# Side-chain recognition between a nanobody and VirB7

The target was the type IV secretion system putative lipoprotein VirB7 from Pseudoalteromonas.

Target sequence: MNKSIITALSLLVLTGCVSQKAPAPKLVKTQNTCSPLNTLLNAHTNGFNAVKANKVGNDFINQWHANTHFIGNTCTITQHNKQFSYQCTSESKQAHATHLHIQTVDKIRQCLASQGWYENTKESATSMSSNFVLNEAHPVITLFTSQSRTRYITRFEIAPPLGN

Starting nanobody, numbered sequentially along the chain: QVQLVESGGGLVQAGGSLRLSCAASGSIFSDSVTGWYRQAPGKQRELVAAIAYDGRAKYADSVKGRFTISRDNAKNTVYLQMNSLKPGDTAVYYCNLQQFEGTWLLTYWGQGTQVTVSS

Predicted complex (target, then binder):
């Protein structure tokens, strides 16, 4: 019984007890929250070699595990038609998948700010799609969240440039 | 989507032969790769053979010269002819198919078929 009253009333009492100057802003060392994205975009120019790990699958499919996970814990690099893609998946319930999509788009938008990237985000009842394009020579960044049976899948991709 | 159904497993004496079939239904693309994998009790699943849509084939060293993979694209069926079977070939054999939708690799598995080679 003692445990449930304290927080609401304590906030009122604490604010009235002592004249406090605002605490000094905690200097949060700026994590380079854009370093993962920048690493991937730079790695694209050499087939993602800098982030490749062990090869996956059979001898006809050129796919590797990635050692960097932009979302989720299942990320691969795949070569198809002589071009490389970096791809991650995350599977979860709708609320988590929707939150992941929004948070990831906000992070990408922040990291690409002032660099001339175009964003196109579309939403429907069952899916969200966000694409980021700079020009035909640069890779395309895509995030797609959709319903798969009873769960939702978010797919992140650094895709080959539109210009081939 | 793609569904895979294996058949042709069973019990055979060492030195004998079996032919496995993997029938695929659904949309099968010309970039598809179909493979046979096997898993013995207590071991990791391993690739046995794979075949591209155009018929190029690759084999694990342990089965080269004894096993032949082939495909009939008109029937969407892949075969594994297993000759000179050894007790060490005893495993569950799984068919798998991989193909691209855009830049994304899709992977499908069959249910598996038991192969038992008695000495």
């Amino acid at each position: 019984m003692n445990k449930s009253i304290i927080t609401a009333l304590s906030l009122l009492v604490l604010t009235g007890c002592v004249s406090q100057k605002a605490p000094a802003p905690k200097l949060v060392k700026t994590q380079n929250t854009c370093s993962p994205l920048n690493t991937l975009l730079n790695a694209h120019t050499n087939g993602f070699n800098a982030v490749k790990a062990n090869k996956v699958g059979n001898d006809f499919i050129n796919q590797w595990h990635a050692n960097t996970h932009f979302i989720g814990n299942t990320c691969t690099i795949t070569q198809h038609n002589k071009q490389f893609s970096y791809q991650c998946t995350s599977e979860s319930k709708q609320a988590h998948a929707t939150h992941l999509h929004i948070q990831t788009v906000d992070k990408i938008r922040q990291c690409l700010a002032s660099q001339g990237w175009y964003e196109n985000t579309k939403e429907s009842a069952t899916s969200m799609s966000s694409n980021f394009v700079l020009n035909e020579a640069h890779p395309v960044i895509t995030l797609f969240t959709s319903q798969s049976r009873t769960r939702y899948i978010t797919r992140f991709e650094i895709a080959p440039p539109l210009g081939n | 989507q793609v569904q895979l159904v294996e058949s042709g497993g069973g019990l055979v004496q060492a030195g004998g032969s079996l032919r496995l079939s993997c029938a695929a239904s659904g949309s099968i693309f010309s970039d598809s790769v179909t493979g046979w994998y096997r898993q013995a009790p207590g071991k990791q699943r391993e690739l046995v053979a794979a075949i591209a849509y155009d018929g190029r084939a690759k084999y694990a060293d342990s089965v080269k010269g004894r096993f032949t993979i082939s495909r009939d694209n008109a029937k969407n069926t892949v075969y594994l002819q297993m000759n000179s079977l050894k007790p060490g070939d005893t495993a569950v054999y799984y068919c798998n198919l991989q193909q691209f939708e855009g830049t994304w690799l899709l992977t499908y598995w069959g249910q598996g078929t038991q192969v038992t080679v008695s000495s």

All structures and binding outcomes here are a computer model's predictions, not measurements.

## Round 1: F100L and T103V

Changing the binder's CDR3 with F100L and T103V was predicted to be severely damaging. In the starting design, Phe100 lay against the target's Thr78 and His80. Binder Thr103 hydrogen-bonded to target Glu157 and, through its backbone, to Gln87, while touching Pro160. The variant could not be placed reliably on the target. Leucine lacks the flat ring and valine the hydroxyl, and either loss may have mattered.

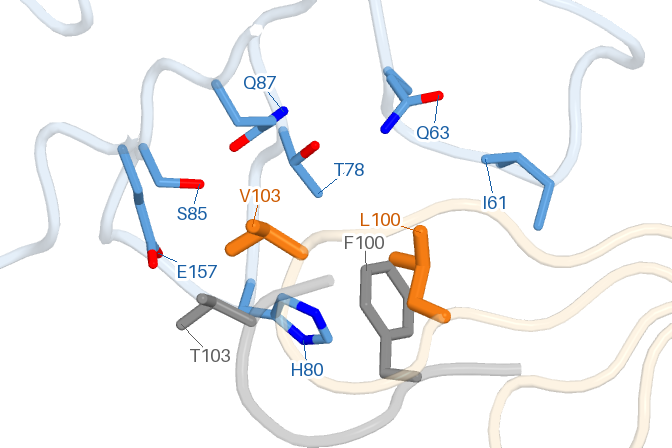
F100L and T103V near target Thr78, His80, Gln87 and Glu157, with old side chains gray, new ones orange and target residues blue. These views use one predicted model apiece and draw its polar contacts as dashes; the text counts only contacts that most of the models share.

## Round 2: I51P and F100Y

I51P with F100Y gave a much poorer predicted binder than the starting design. Ile51, in CDR2, had only grazed the target's Phe60, and no dependable complex emerged for the variant. Proline restricts the backbone and could have distorted CDR2, but the hydroxyl added to the ring beside target Thr78 and His80 could also have been responsible.

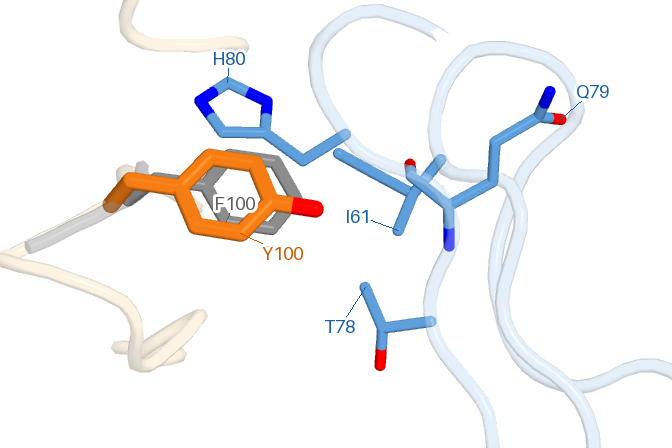
F100Y near target Ile61, Thr78, Gln79 and His80, with the variant laid onto the earlier design's pose.

## Round 3: T103S and L105N

The pair T103S and L105N ranked far below the starting design. Binder Ser103 still touched the target's Pro160 but lost the hydrogen bonds to Gln87 and Glu157. Where binder Leu105 had met the hydrophobic target residue Ile61, Asn105 hydrogen-bonded to Thr78 and, by its backbone, to Gln87.

The nanobody also moved, so that its Gln98 lost a hydrogen bond to target Asn58 and its Trp104 left target Gln87 and Thr89. The new polar contacts apparently did not repay these losses.

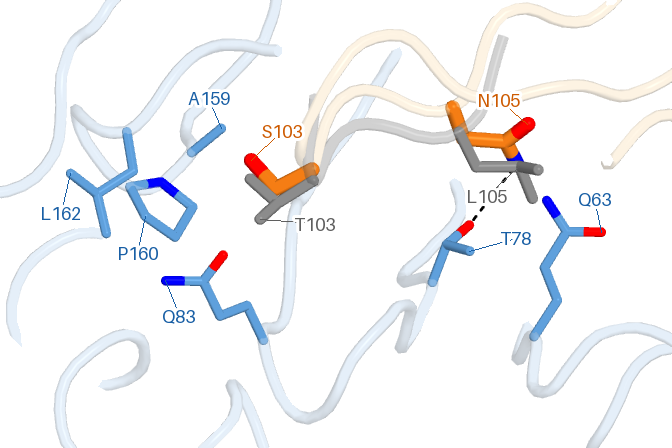
T103S and L105N near target Gln63, Thr78 and Pro160, with the old binder laid onto the new pose.

## Round 4: R56K and T103N

R56K and T103N were predicted to be tolerated, ranking about level with the starting design, which was retained. In CDR2, Lys56 rested against the target's Phe60 as arginine had, both offering a long aliphatic stem. Binder Asn103 kept the backbone hydrogen bond to target Gln87 and the contact with Pro160, but not the bond to Glu157. That bond may therefore be dispensable when a compact polar residue preserves the rest.

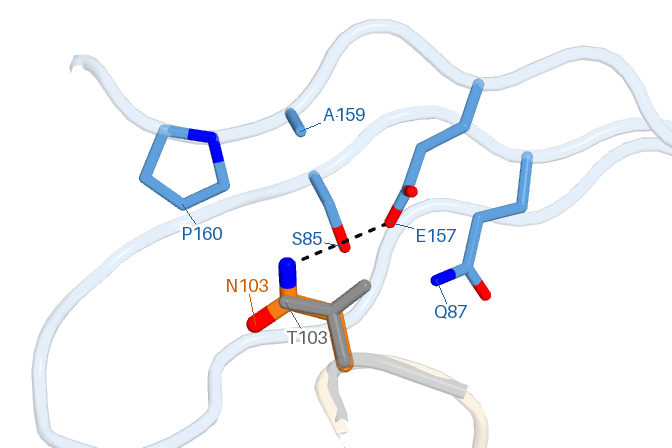
T103N beside target Gln87, Glu157 and Pro160.

## Round 5: K58H and W104Y

Together, K58H and W104Y were predicted to weaken binding greatly. Binder His58, in CDR2, kept lysine's contacts with the target's Asp59 and Phe60 and added a hydrogen bond to Asp59. Binder Trp104 had covered target Gln87, Thr89, Arg155 and Glu157, whereas Tyr104 no longer reached Thr89. The nanobody settled differently, and its Phe100 lost target Thr78. The extra hydrogen bond seems not to have offset a poorer fit of CDR3.

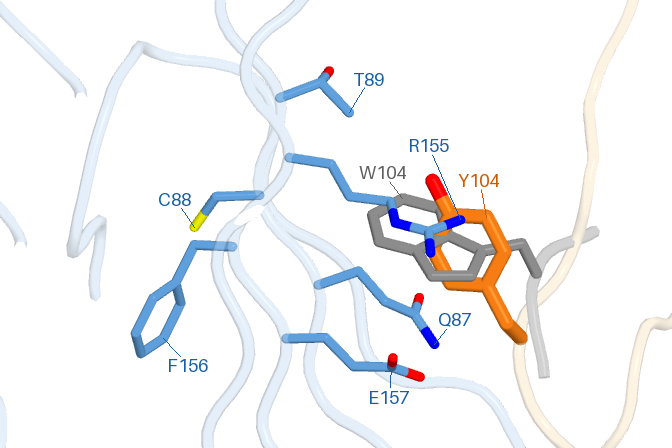
W104Y among target Gln87, Thr89, Arg155 and Glu157.

## Round 6: Q98T and W104Y

Combining Q98T with W104Y also ranked far lower than the starting design. The variant's position on the target was too uncertain to assign contacts. Binder Gln98 had hydrogen-bonded to target Asn58 and touched Ile61, a reach that the shorter threonine might not match. Tyr104 had now appeared in two poor variants, casting suspicion on its hydroxyl without isolating it.

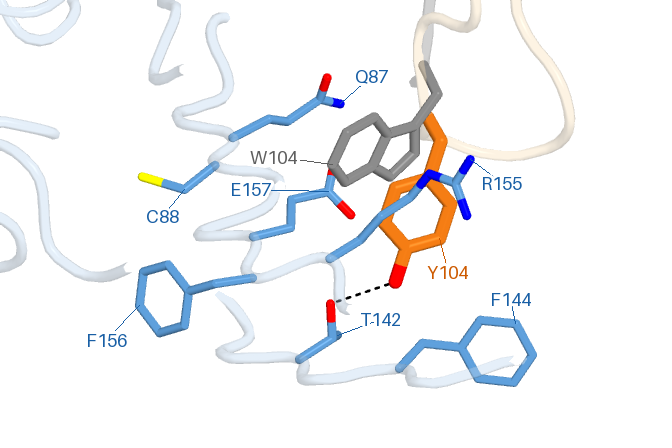
W104Y near target Gln87, Arg155 and Glu157.

## Round 7: F100Y and L105A

F100Y and L105A were predicted to be strongly damaging. Binder Tyr100 kept the target's Thr78 and His80, reached Ile61, and hydrogen-bonded to the backbone of Asn62 and Gln79. Binder Ala105 touched target Thr78 in place of Ile61, and binder Ala50 lost target Asn58. Removing leucine's hydrophobic bulk may have cost more than tyrosine gained, or the buried hydroxyl may itself have been unfavorable.

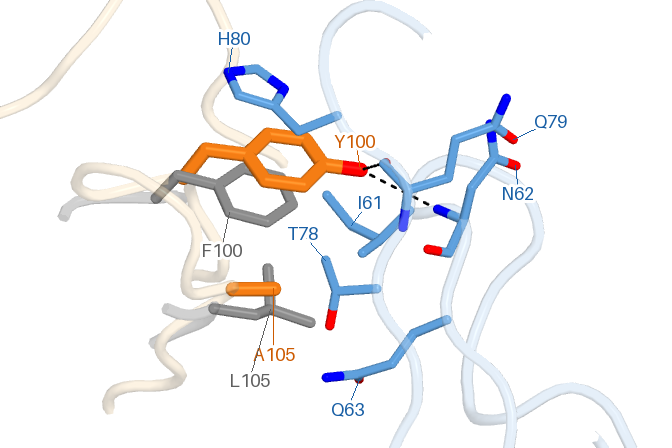
F100Y and L105A near target Ile61, Asn62, Thr78, Gln79 and His80.

## Round 8: D31Y and G102A

D31Y with G102A ranked lower than the starting design, though less drastically than the previous variant. The binder's Asp31, in CDR1, and Gly102, in CDR3, had both only brushed the target's His80. Tyr31 found no consistent partner, and Ala102 remained marginal. The contacts do little to explain the decline, although the loop may have needed glycine's flexibility.

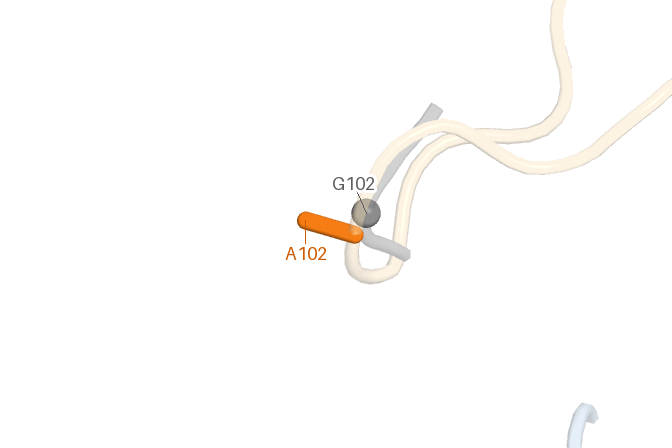
G102A, with no target residue close enough to be drawn.

## Round 9: A50M and K58G

A50M and K58G were predicted to strengthen binding, and both were carried forward in the best design so far. In CDR2, Met50 kept alanine's contact with the target's Phe60 but lost Asn58. Binder Gly58 gave up lysine's contact with target Asp59 and only skimmed Phe60, while binder Val33 lost target Ile61.

These losses do not explain the gain. Removing a long, charged side chain may have eased the fit around target Phe60, but the two changes were not tested separately.

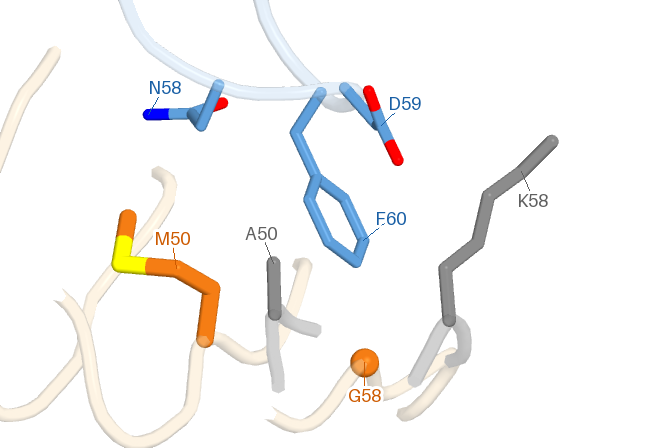
A50M and K58G beside target Asn58, Asp59 and Phe60.

## Round 10: M50A and W104F

M50A with W104F gave a better predicted binder than the round 9 design and replaced it as the best design so far, with Gly58 retained. The restored binder Ala50 again met the target's Asn58 as well as Phe60. Binder Phe104 covered target Gln87, Thr89, Arg155 and Glu157, giving up the Phe156 contact and the hydrogen bond to Glu157 that tryptophan had made in round 9.

Binder Val33 regained target Ile61, and binder Leu105 added target Gln63 and Thr78. A smaller, nonpolar ring may have let CDR3 seat more closely on the target's strands, although the reversion at position 50 could share the credit.

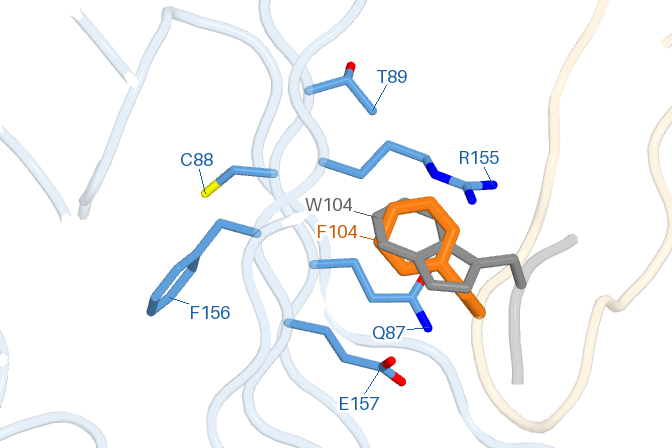
W104F against target Gln87, Thr89, Arg155 and Glu157.

## Round 11: A57W and F104M

A57W and F104M ranked far below the best design so far. No trustworthy binding arrangement was found. Binder Ala57 had been at the fringe of the target's Phe60, where tryptophan may have been too bulky. Methionine at binder position 104 kept hydrophobic character but lacked the rigid face that had spanned the target's strands.

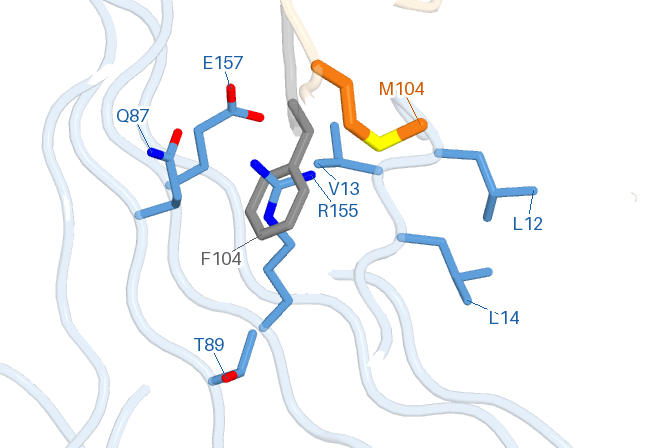
F104M near target Gln87, Thr89, Arg155 and Glu157.

## Round 12: G102L and T103L

Introducing G102L and T103L was predicted to weaken binding sharply. Binder Leu102, like glycine, scarcely reached the target's His80. Binder Leu103 kept the backbone hydrogen bond to target Gln87 and the Pro160 contact, added His80, and lost the bond to Glu157. Since the tolerated Asn103 had also lacked that bond, likelier causes were hydrophobic bulk in a polar setting or the loss of glycine.

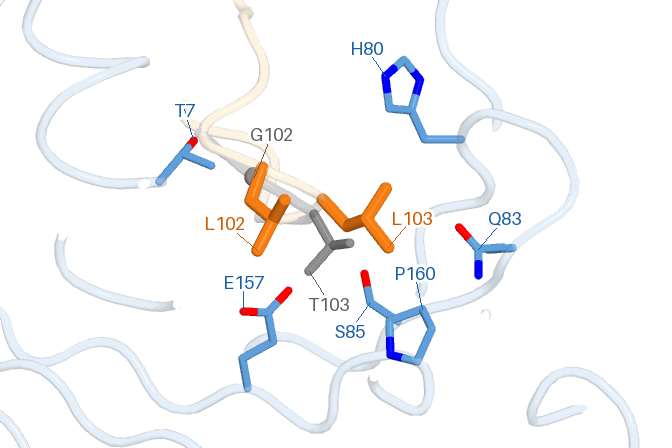
G102L and T103L near target His80, Glu157 and Pro160, with the old binder laid onto the new pose.

## Round 13: A52K and Q98W

A52K with Q98W was a far poorer predicted binder than the best design so far. Binder Lys52 still touched the target's Phe60. Binder Trp98 spread over target Gly57, Asn58 and Ile61 but lost glutamine's hydrogen bond to Asn58, and binder Leu105 lost target Gln63. Broader contact apparently did not replace a well-placed amide, though a charge beside target Phe60 may also have hurt.

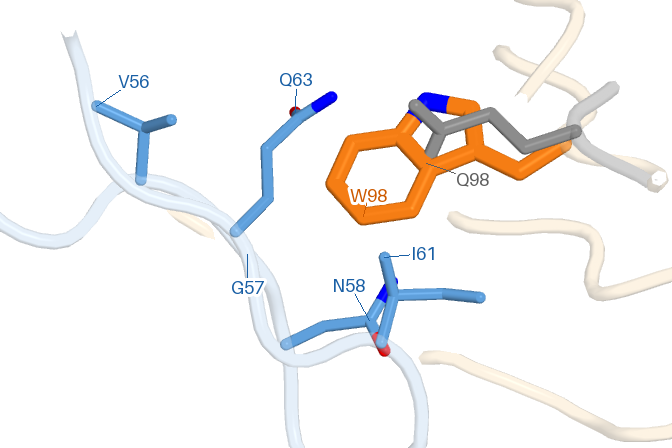
Q98W near target Gly57, Asn58, Ile61 and Gln63.

## Round 14: V33L and A52V

V33L and A52V were predicted to be highly damaging. Binder Val33, in CDR1, had contacted the target's Phe60 and Ile61, and binder Ala52 had flanked Phe60. The model could not settle on a complex for the variant. Both changes added hydrophobic volume, suggesting that the space around this target loop was already filled.

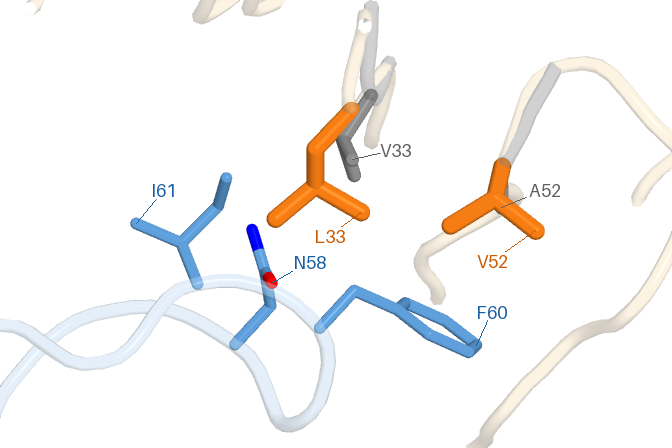
V33L and A52V near target Asn58, Phe60 and Ile61, with the variant laid onto the earlier design's pose.

## Round 15: R56M and T103L

R56M and T103L ranked much lower than the best design so far. Binder Met56 preserved the contact with the target's Phe60, and binder Gln98 gained target Ile61. Binder Leu103 behaved as in round 12, adding target His80 and losing the bond to Glu157. Its recurrence pointed toward a poor match for leucine here, although losing the charge at binder position 56 could have contributed.

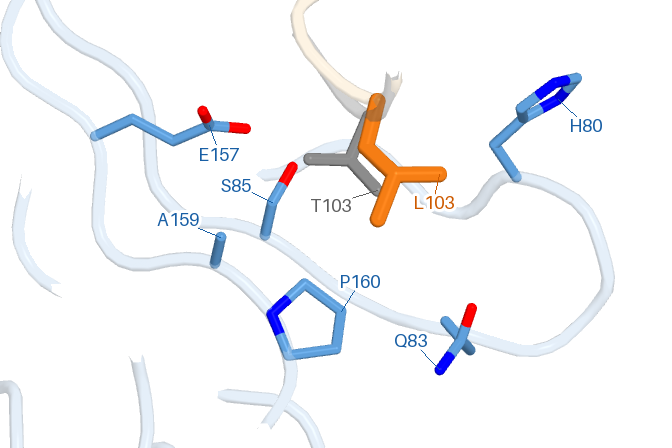
T103L near target His80, Glu157 and Pro160.

## Round 16: F104M and L106M

F104M with L106M was predicted to weaken binding markedly. Binder Met104 kept the target's Arg155 and Glu157 but lost Gln87 and Thr89. Binder Met106 did not maintain leucine's contact with target Arg155. The unchanged binder Thr103 also lost its hydrogen bonds and its contact with target Pro160, suggesting that the replaced side chains had helped hold this stretch of CDR3 in place.

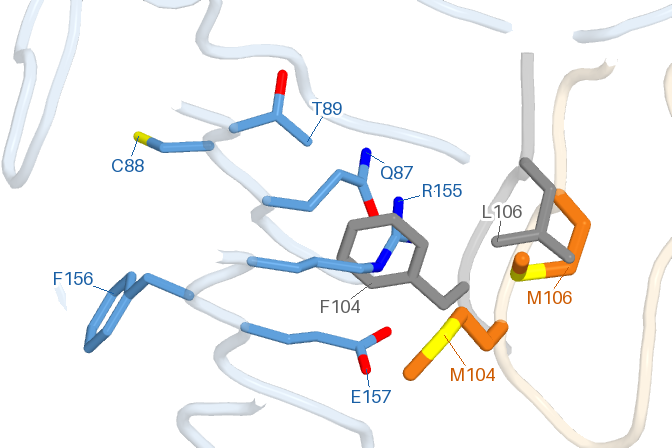
F104M and L106M near target Gln87, Thr89, Arg155 and Glu157.

## Round 17: D31N and F100R

D31N and F100R produced a much poorer predicted binder than the best design so far. Its placement was unreliable, so new contacts could not be read. Binder Asp31 had been peripheral, which makes the exchange of a ring for a flexible cation beside the target's Thr78 and His80 the likelier, though unproven, cause.

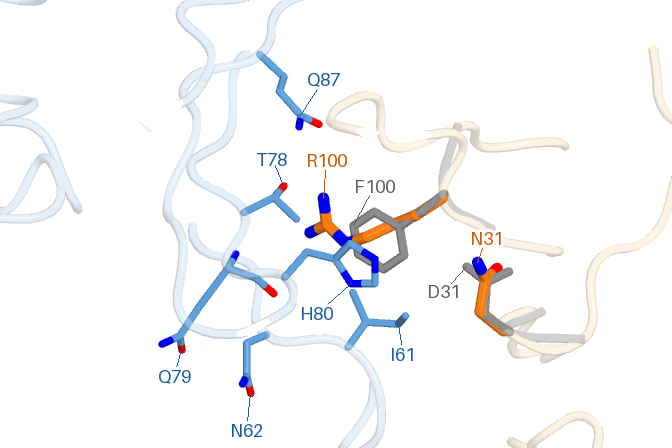
D31N and F100R near target Thr78, Gln79 and His80, with the variant laid onto the earlier design's pose.

## Round 18: R56L and F100T

R56L with F100T ranked far below the best design so far. Again, no credible complex was obtained. Threonine at binder position 100 was probably too short to cover the target's Thr78 and His80, while leucine removed the long, charged binder residue beside target Phe60.

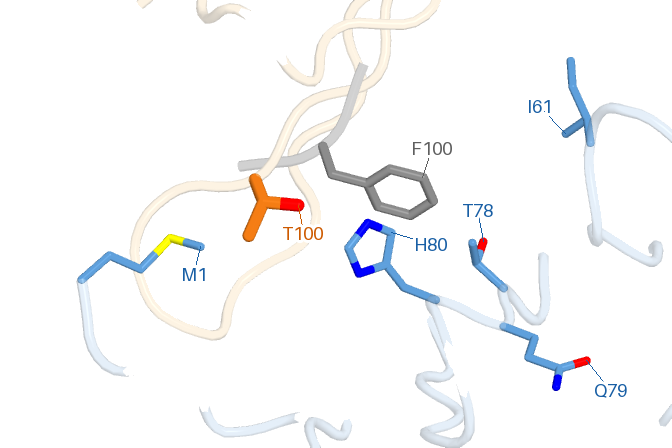
F100T near target Ile61, Thr78, Gln79 and His80.

## The final design and what the target favors

The round 10 design was the best overall. It differed from the start only by K58G and W104F, yet ranked far higher, with a confidently predicted interface.

Final nanobody: QVQLVESGGGLVQAGGSLRLSCAASGSIFSDSVTGWYRQAPGKQRELVAAIAYDGRAGYADSVKGRFTISRDNAKNTVYLQMNSLKPGDTAVYYCNLQQFEGTFLLTYWGQGTQVTVSS

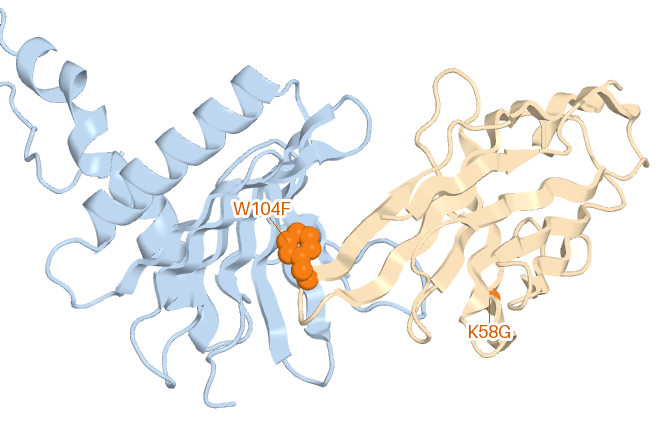
The final complex, with the target pale blue, the binder pale orange and the side chains that differ from the start as orange spheres.

Around the target loop bearing Asn58, Phe60 and Ile61, the predictions favor a snug cradle of compact binder residues: Val33, Ala50 and Ala52. Framework Leu47 and a hydrogen-bonding Gln98 meet target Asn58. Binder position 56 suits a long, basic side chain, and both improved designs had glycine at 58.

On the target's strands, the predictions favor phenylalanine at binder position 100 against Thr78 and His80, and at 104 across Gln87, Thr89, Arg155 and Glu157. Between them, they favor binder Gly102 and a polar threonine or asparagine at 103, whose backbone bonds to target Gln87. Binder Leu105 supplies hydrophobic contact with target Ile61, Gln63 and Thr78, while binder Leu106 and a salt bridge from Glu101 engage target Arg155.

Because changes came in pairs, individual blame remains uncertain. Even so, the predictions argue against crowding target Phe60 from binder positions 33 and 52, replacing Phe100 or Gln98, and putting leucine at 103, tyrosine or methionine at 104, or a small or polar residue at 105. They favor preserving the overall fit above adding hydrogen bonds.